Q: The target is the ferritin-like metal-binding protein YciE from Hymenobacter: MNQLNSMQDLLMHDVQMMHSAETQALEGMTAMIQSASDPKLKAAFEKHGVETQQQIARLEQIMTMMDIKPTREANSAVKGLISDTEKLLRKDSSPEILDAMLIAAAQKIEHYEIACYGTAVRMTEDLGLTQAAELLRQTLEEEKKTDKLLTDLAEARVNTKAEQKL

The starting minibinder is: SEDPKEIAISTLYRMAARYEGAYEWLEEHEEELEAALDDPDAFDAFMKLIRENFPPKFVRFAATVFRLYRIALQ

A model of the two together, with the target as the first chain:
């Protein structure tokens, strides 16, 4: 798409970029699941991987409603976040430090997605695209729950380390 | 459709489209792919074929898709 002449054109572009982002996030999740050492963290990544596949399917439903196709163009923001994560995975670190890095990396992706889905929900509502808005709302809530879970896991690790030092 | 099997298969085809010849290879091995979703021995055989034909990144992605499929069935 070479021109953005309407809010619908912008939404079409954003949905394609969100689909690209979710596809890349799922790709990155494979390495994160493999690398995570804490069982609760590994389970959280696995659960979110299942959700991510469903989120891609919802975006494809929206694309069908809008008569658009997925793009091969990579989402630049998520590509950068995935690249940074891959660099960290190549470093030698203790399992505990690696898990902390993985939580931080995952939360950066989740916050990017929360911003994207929040914007898209608003745009679909303003355009009267009620079915698309509901699908996007479902994903937005899943992303917020994942972010909360990752925060809880991070806080549990901090509390455990503080108790060990005391 | 939110059928876990359809999601797993479409996810593999989506990723395969990024690798030369991989989409067509999956089409040619569709029976083996579907068997691998249902049977552990078929899964092991299929993953051996994948490792012999594709780069490690695709192999790891495929293994993860099968893992996520099994989780979704629970």
């Amino acid at each position: 798409m070479n021109q953005l002449n309407s809010m619908q054109d912008l939404l079409m572009h954003d949905v394609q970029m969100m689909h690209s982002a979710e596809t890349q996030a799922l790709e990155g999740m494979t390495a994160m699941i493999q690398s995570a050492s804490d069982p609760k963290l590994k389970a959280a990544f696995e659960k979110h991987g299942v959700e991510t596949q469903q989120q891609i399917a919802r975006l494809e439903q929206i694309m069908t409603m809008m008569d658009i196709k997925p793009t091969r163009e990579a989402n630049s923001a998520v590509k950068g976040l995935i690249s940074d994560t891959e660099k960290l995975l190549r470093k030698d670190s203790s399992p505990e430090i690696l898990d902390a890095m993985l939580i931080a990396a995952a939360q950066k992706i989740e916050h990017y997605e929360i911003a994207c889905y929040g914007t898209a929900v608003r745009m679909t509502e303003d355009l009267g695209l009620t079915q698309a808005a509901e699908l996007l709302r479902q994903t937005l809530e899943e992303e917020k729950k994942t972010d909360k879970l990752l925060t809880d896991l991070a806080e549990a690790r901090v509390n455990t380390k503080a108790e060990q030092k005391l | 459709s939110e059928d876990p099997k359809e999601i797993a298969i479409s996810t593999l085809y989506r990723m395969a489209a990024r690798y030369e010849g991989a989409y067509e290879w999956l089409e040619e091995h569709e029976e083996e792919l579907e068997a691998a979703l249902d049977d552990p021995d078929a899964f092991d055989a299929f993953m051996k074929l994948i490792r012999e034909n594709f780069p490690p990144k695709f192999v790891r992605f495929a293994a993860t898709v099968f893992r996520l499929y099994r989780i979704a069935l629970q």

All structures and outcomes here are computed predictions, not measurements. After Met15→Thr in the binder, does binding go down?

A: No, predicted binding rises sharply, and this mutant becomes the parent. Met15 only rests against target Glu27, while threonine keeps that contact and adds a hydrogen bond. A short polar side chain seems to suit this carboxylate.

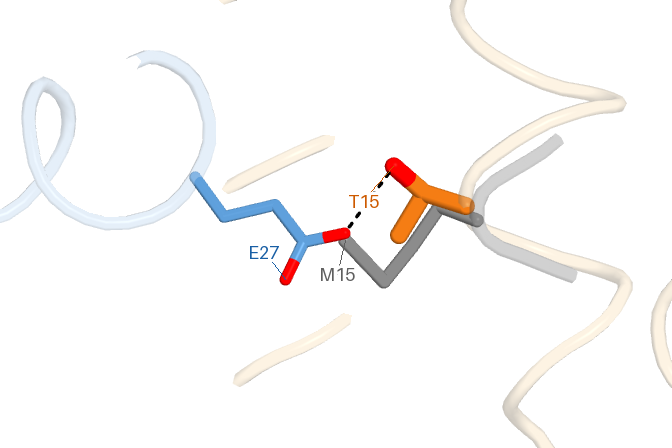
Met15→Thr beside target Glu27, with the old side chain gray, the new one orange and the target blue. These views use one predicted model apiece and draw its polar contacts as dashes; the text goes by what most predictions agree on, which may be fewer bonds.

Q: Do Phe61→Tyr, Thr64→His and Arg67→Lys improve complementarity?

A: No, modelled binding is far worse. In the parent, Phe61 lies against target Leu26 and Glu27, Thr64 hydrogen-bonds to target Thr30, and Arg67 pairs with target Glu46. The mutant cannot be placed reliably, so the cause is unclear.

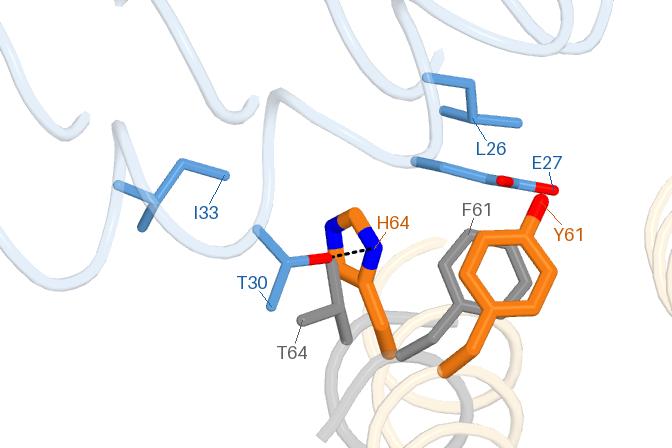
Thr64→His and Phe61→Tyr with target Leu26, Glu27, Thr30 and Ile33.

Q: Which way do Arg14→Leu, Phe61→Ile and Ala72→Val shift affinity?

A: Steeply downward, in the prediction, with no dependable binding arrangement. Leucine cannot reproduce Arg14's salt bridge to target Glu60, which may matter, but Phe61's ring disappears too. Ala72 only grazes target Val50 in the parent.

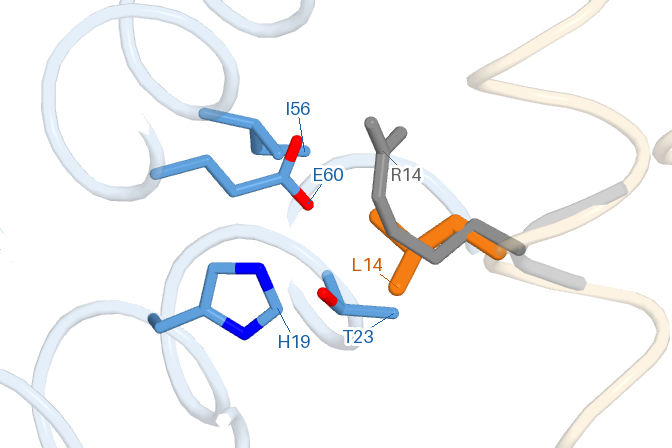
Arg14→Leu with target His19, Thr23, Ile56 and Glu60.

Q: Does Ile7→Ala improve recognition of the target?

A: No, predicted recognition worsens greatly, and the binder's placement becomes uncertain. Ile7 leans on target Gln53, and alanine's methyl group is probably too short to replace it.

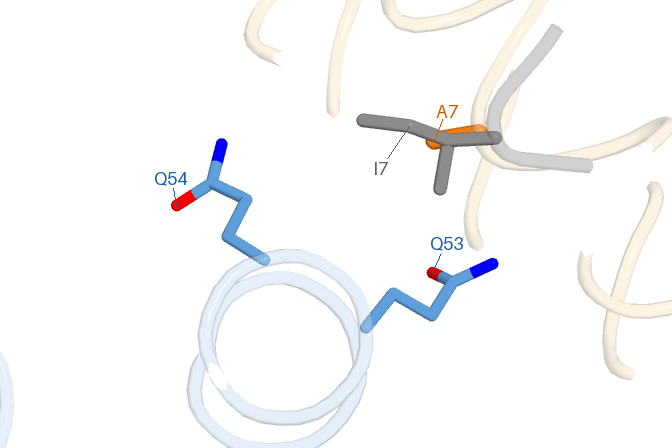
Ile7→Ala with target Gln53 and Gln54.

Q: Which binds more tightly, Thr15→Lys or the parent?

A: The parent is predicted to. Lysine still touches target Glu27 and trades the hydrogen bond for a salt bridge. The charges match, but ordering a long, flexible side chain may cost more than the pairing returns.

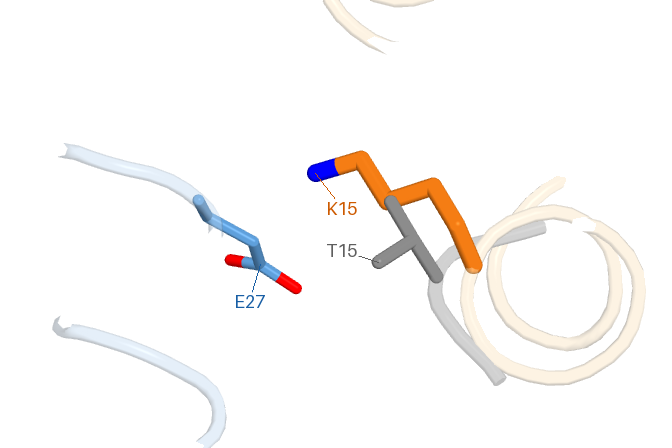
Thr15→Lys beside target Glu27.

Q: Is Arg18→Tyr worth pursuing?

A: No, it is expected to bind worse. The salt bridge to target Glu27 goes, and tyrosine instead meets target Arg72 and hydrogen-bonds to the backbone of target Thr71. Glu27 gains a hydrogen bond from binder Tyr19 but loses the one from Thr15. The new contacts apparently fail to compensate.

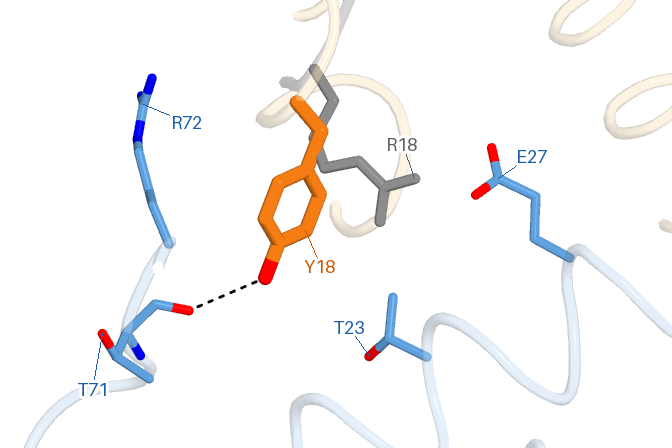
Arg18→Tyr with target Thr23, Glu27, Thr71 and Arg72.

Q: Does binding go down after Phe61→Met?

A: Yes, computed binding drops. Methionine still contacts target Leu26 and Glu27, but binder Thr15 and Thr64 lose their hydrogen bonds, and binder Arg67 sits near the like-charged target Lys42. The rigid ring may help hold the surrounding interface in place.

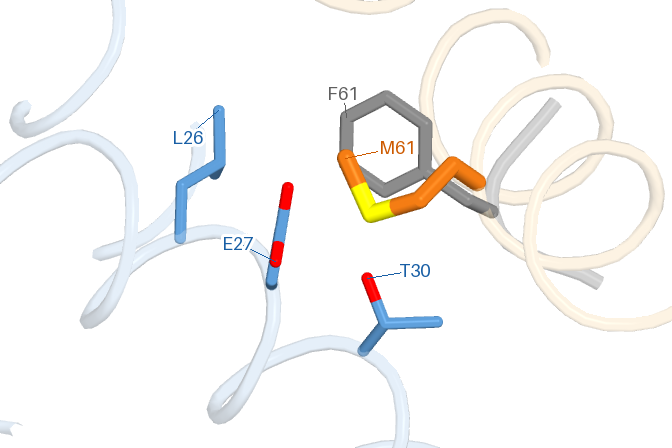
Phe61→Met with target Leu26, Glu27 and Thr30.

Q: Does Leu68→Ile make a better fit?

A: No, predicted binding is much worse, with no trustworthy pose. Leu68 nestles among target Glu46, Gly49, Val50 and Gln53. Isoleucine is the same size but branches nearer the backbone, suggesting that shape matters here.

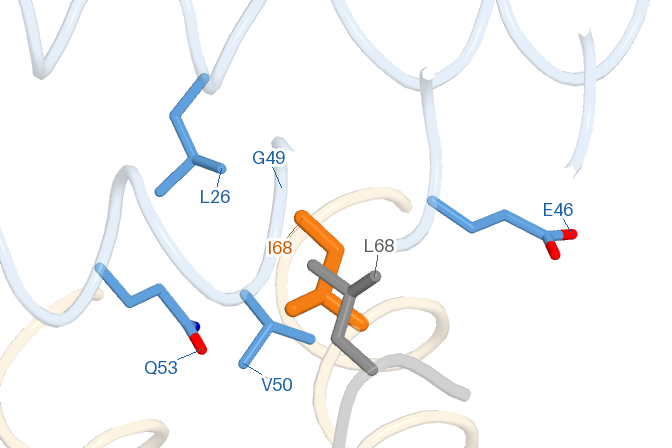
Leu68→Ile with target Glu46, Gly49, Val50 and Gln53.

Q: Where do Ile7→Val, Thr15→Tyr and Arg18→Glu take affinity?

A: Far lower, as modelled. Val7 keeps the contact with target Gln53, Tyr15 keeps the hydrogen bond to target Glu27, and binder Glu2 gains a salt bridge to target Arg58. However, Glu18 puts a negative charge beside Glu27. Repulsion is a plausible cause, though it is not isolated.

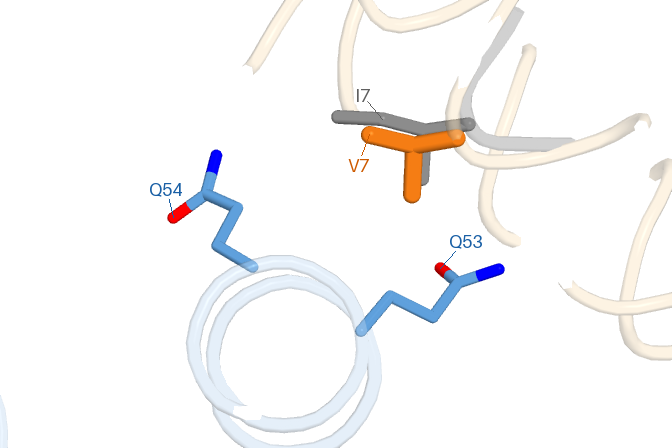
Ile7→Val with target Gln53 and Gln54.

Q: Do Ile7→Val, Arg18→Leu and Ala72→Ile improve recognition?

A: No, predicted recognition falls heavily, and no reliable complex emerges. Leucine has no charge to offer target Glu27, but the smaller side chain by target Gln53 or the larger one by target Val50 could also contribute.

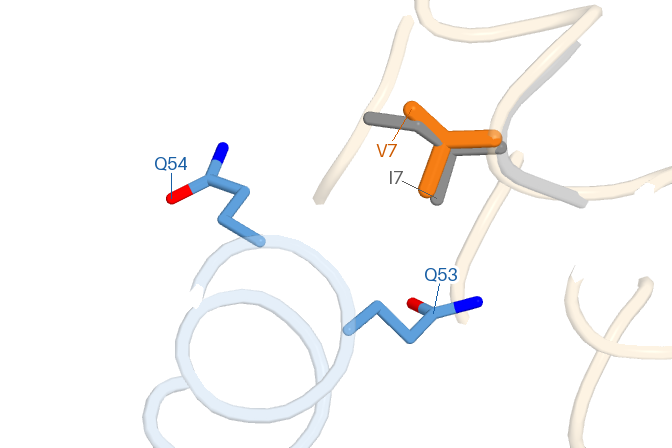
Ile7→Val, laid onto the parent's pose, with target Gln53 and Gln54.

Q: How does the mutant with Arg14→His, Arg60→Ser and Leu68→Asn compare with the parent?

A: The parent is expected to bind far more tightly. Its Arg60 only brushes the target, so likelier causes are losing Arg14's pairing with target Glu60 and making position 68 polar. The mutant's pose is too uncertain to tell.

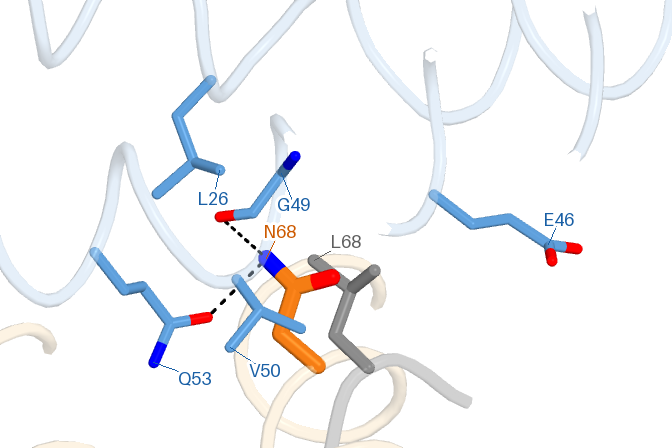
Leu68→Asn with target Glu46, Gly49, Val50 and Gln53.

Q: Is combining Thr11→Ser, Glu31→Gly and Phe61→Tyr worthwhile?

A: No, modelled binding is worse, and the contacts do not explain it. Ser11 retains the hydrogen bond to target Gln53, and Tyr61 still meets target Leu26 and Glu27. Position 31 has no steady target contact before or after, though glycine might loosen the binder's second helix.

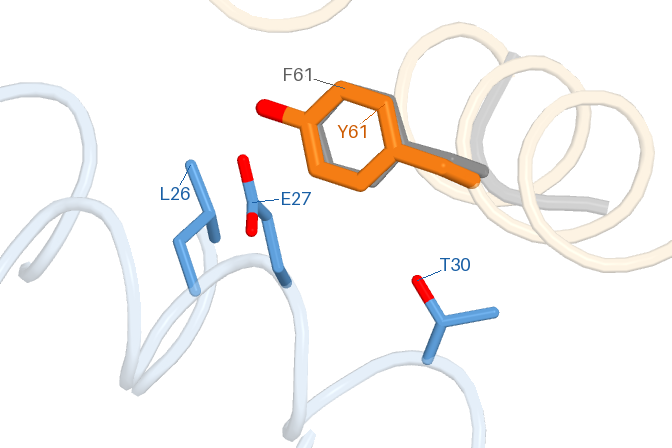
Phe61→Tyr with target Leu26, Glu27 and Thr30.

Q: Does binding fall with Ile7→Val, Thr15→Val and Phe61→Val?

A: Yes, the predicted drop is large, and the binder shifts. Val7 scarcely reaches target Gln53, Val15 leaves target Glu27 for Thr23, and Val61 loses target Leu26. Binder Thr11 also loses its hydrogen bond, and binder Ile71 parts from target Val50. Together, the valines may be unable to hold the original arrangement.

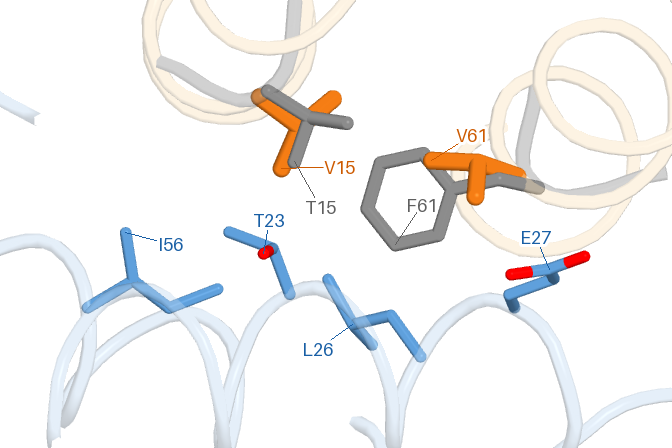
Phe61→Val and Thr15→Val with target Thr23, Leu26, Glu27 and Ile56, the parent laid onto the new pose.

Q: Do Ile7→Leu, Arg60→Ala and Thr64→Phe improve complementarity?

A: Yes, predicted binding improves, making this the new parent. Phe64 gives up threonine's hydrogen bond to target Thr30 but reaches target Leu26, Met29 and Ile33, a nonpolar patch suited to a ring. Leu7 touches target Gln54 as well as Gln53, and binder Glu2 gains contact with Gln54 and a salt bridge to target Arg58. Position 60 remains marginal. No single mutation can take the credit.

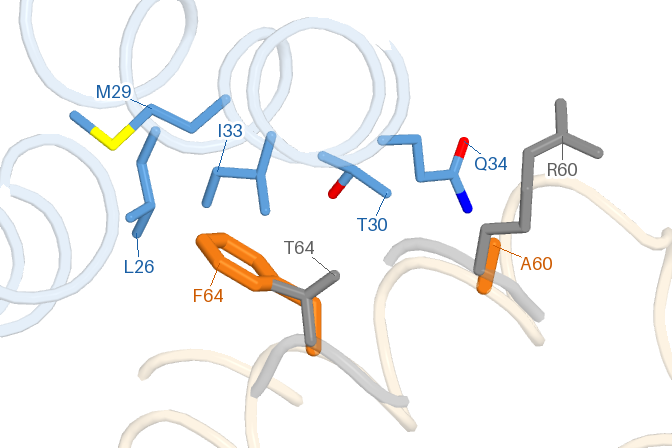
Thr64→Phe and Arg60→Ala with target Leu26, Met29, Thr30, Ile33 and Gln34.

Q: In which direction do Ala8→Ser, Thr11→Ser and Asp44→Glu move affinity?

A: Upward, by prediction, and all three carry forward into the parent. Position 8 still skims target Gln53, position 11 still hydrogen-bonds to it, and position 44 has no steady target partner. Binder Arg67 even loses its packing against target Glu46, though their salt bridge remains. The contacts leave the gain unexplained.

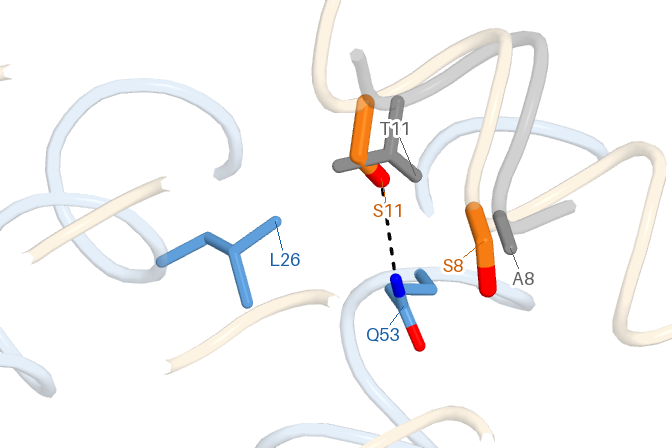
Thr11→Ser and Ala8→Ser with target Leu26 and Gln53.

Q: Is recognition better with Glu6→Arg, Ala17→Pro and Glu31→Gly?

A: No, it is predicted to worsen. None of these positions steadily contacts the target in either design. Proline and glycine both tend to destabilize helices, so the cost may lie in the binder's own fold.

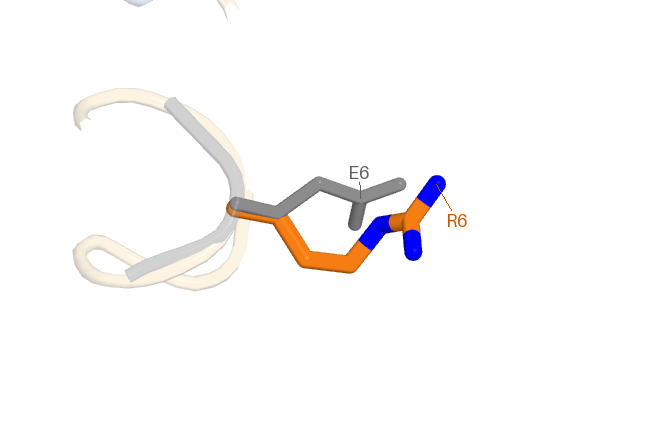
Glu6→Arg, with no target residue close enough to draw.

Q: Which binds more tightly, the parent or the mutant with Ser8→Glu, Phe64→Asn and Leu68→Phe?

A: The parent, by a wide predicted margin, and the mutant has no convincing pose. Asparagine probably suits Phe64's nonpolar patch poorly, a ring may crowd Leu68's site, and glutamate adds bulk and charge near target Gln53. Their effects cannot be separated.

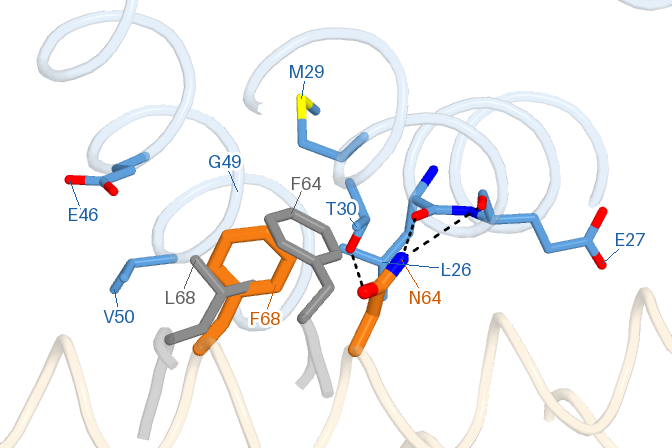
Leu68→Phe and Phe64→Asn with target Leu26, Met29, Thr30, Glu46, Gly49 and Val50.

Q: Which design is best overall?

A: The one carrying Ile7→Leu, Ala8→Ser, Thr11→Ser, Met15→Thr, Asp44→Glu, Arg60→Ala and Thr64→Phe. It has a confidently modelled interface and is predicted to bind far better than the start.

Its sequence is: SEDPKELSISSLYRTAARYEGAYEWLEEHEEELEAALDDPDAFEAFMKLIRENFPPKFVAFAAFVFRLYRIALQ

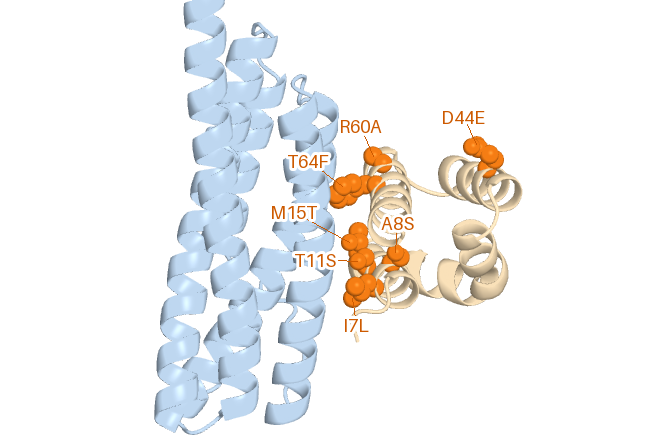
The final complex, with the target pale blue, the binder pale orange and side chains that differ from the start as orange spheres.

Q: What does this target want from a binder?

A: The predictions favor a largely polar face on the binder's first helix: a short hydrogen-bonding Thr15 and a positive Arg18 for target Glu27, Arg14 for target Glu60, and a hydroxyl at position 11 for target Gln53. They also favor a sizeable aliphatic side chain at position 7, while nearby Glu2 pairs with target Arg58.

On the fourth helix, they favor well-shaped nonpolar groups: Phe61 against target Leu26 and Glu27, Phe64 on the target's Leu26, Met29 and Ile33 patch, and Leu68 and Ile71 by target Val50, with Arg67 pairing with target Glu46. Support for Phe64 and Arg14 comes only from combined mutations.

They disfavor alanine at binder position 7, methionine or lysine at 15, losing the positive charge at 18, removing the ring at 61 and even reshaping Leu68. Helix-breaking residues are probably best avoided too, even away from the interface.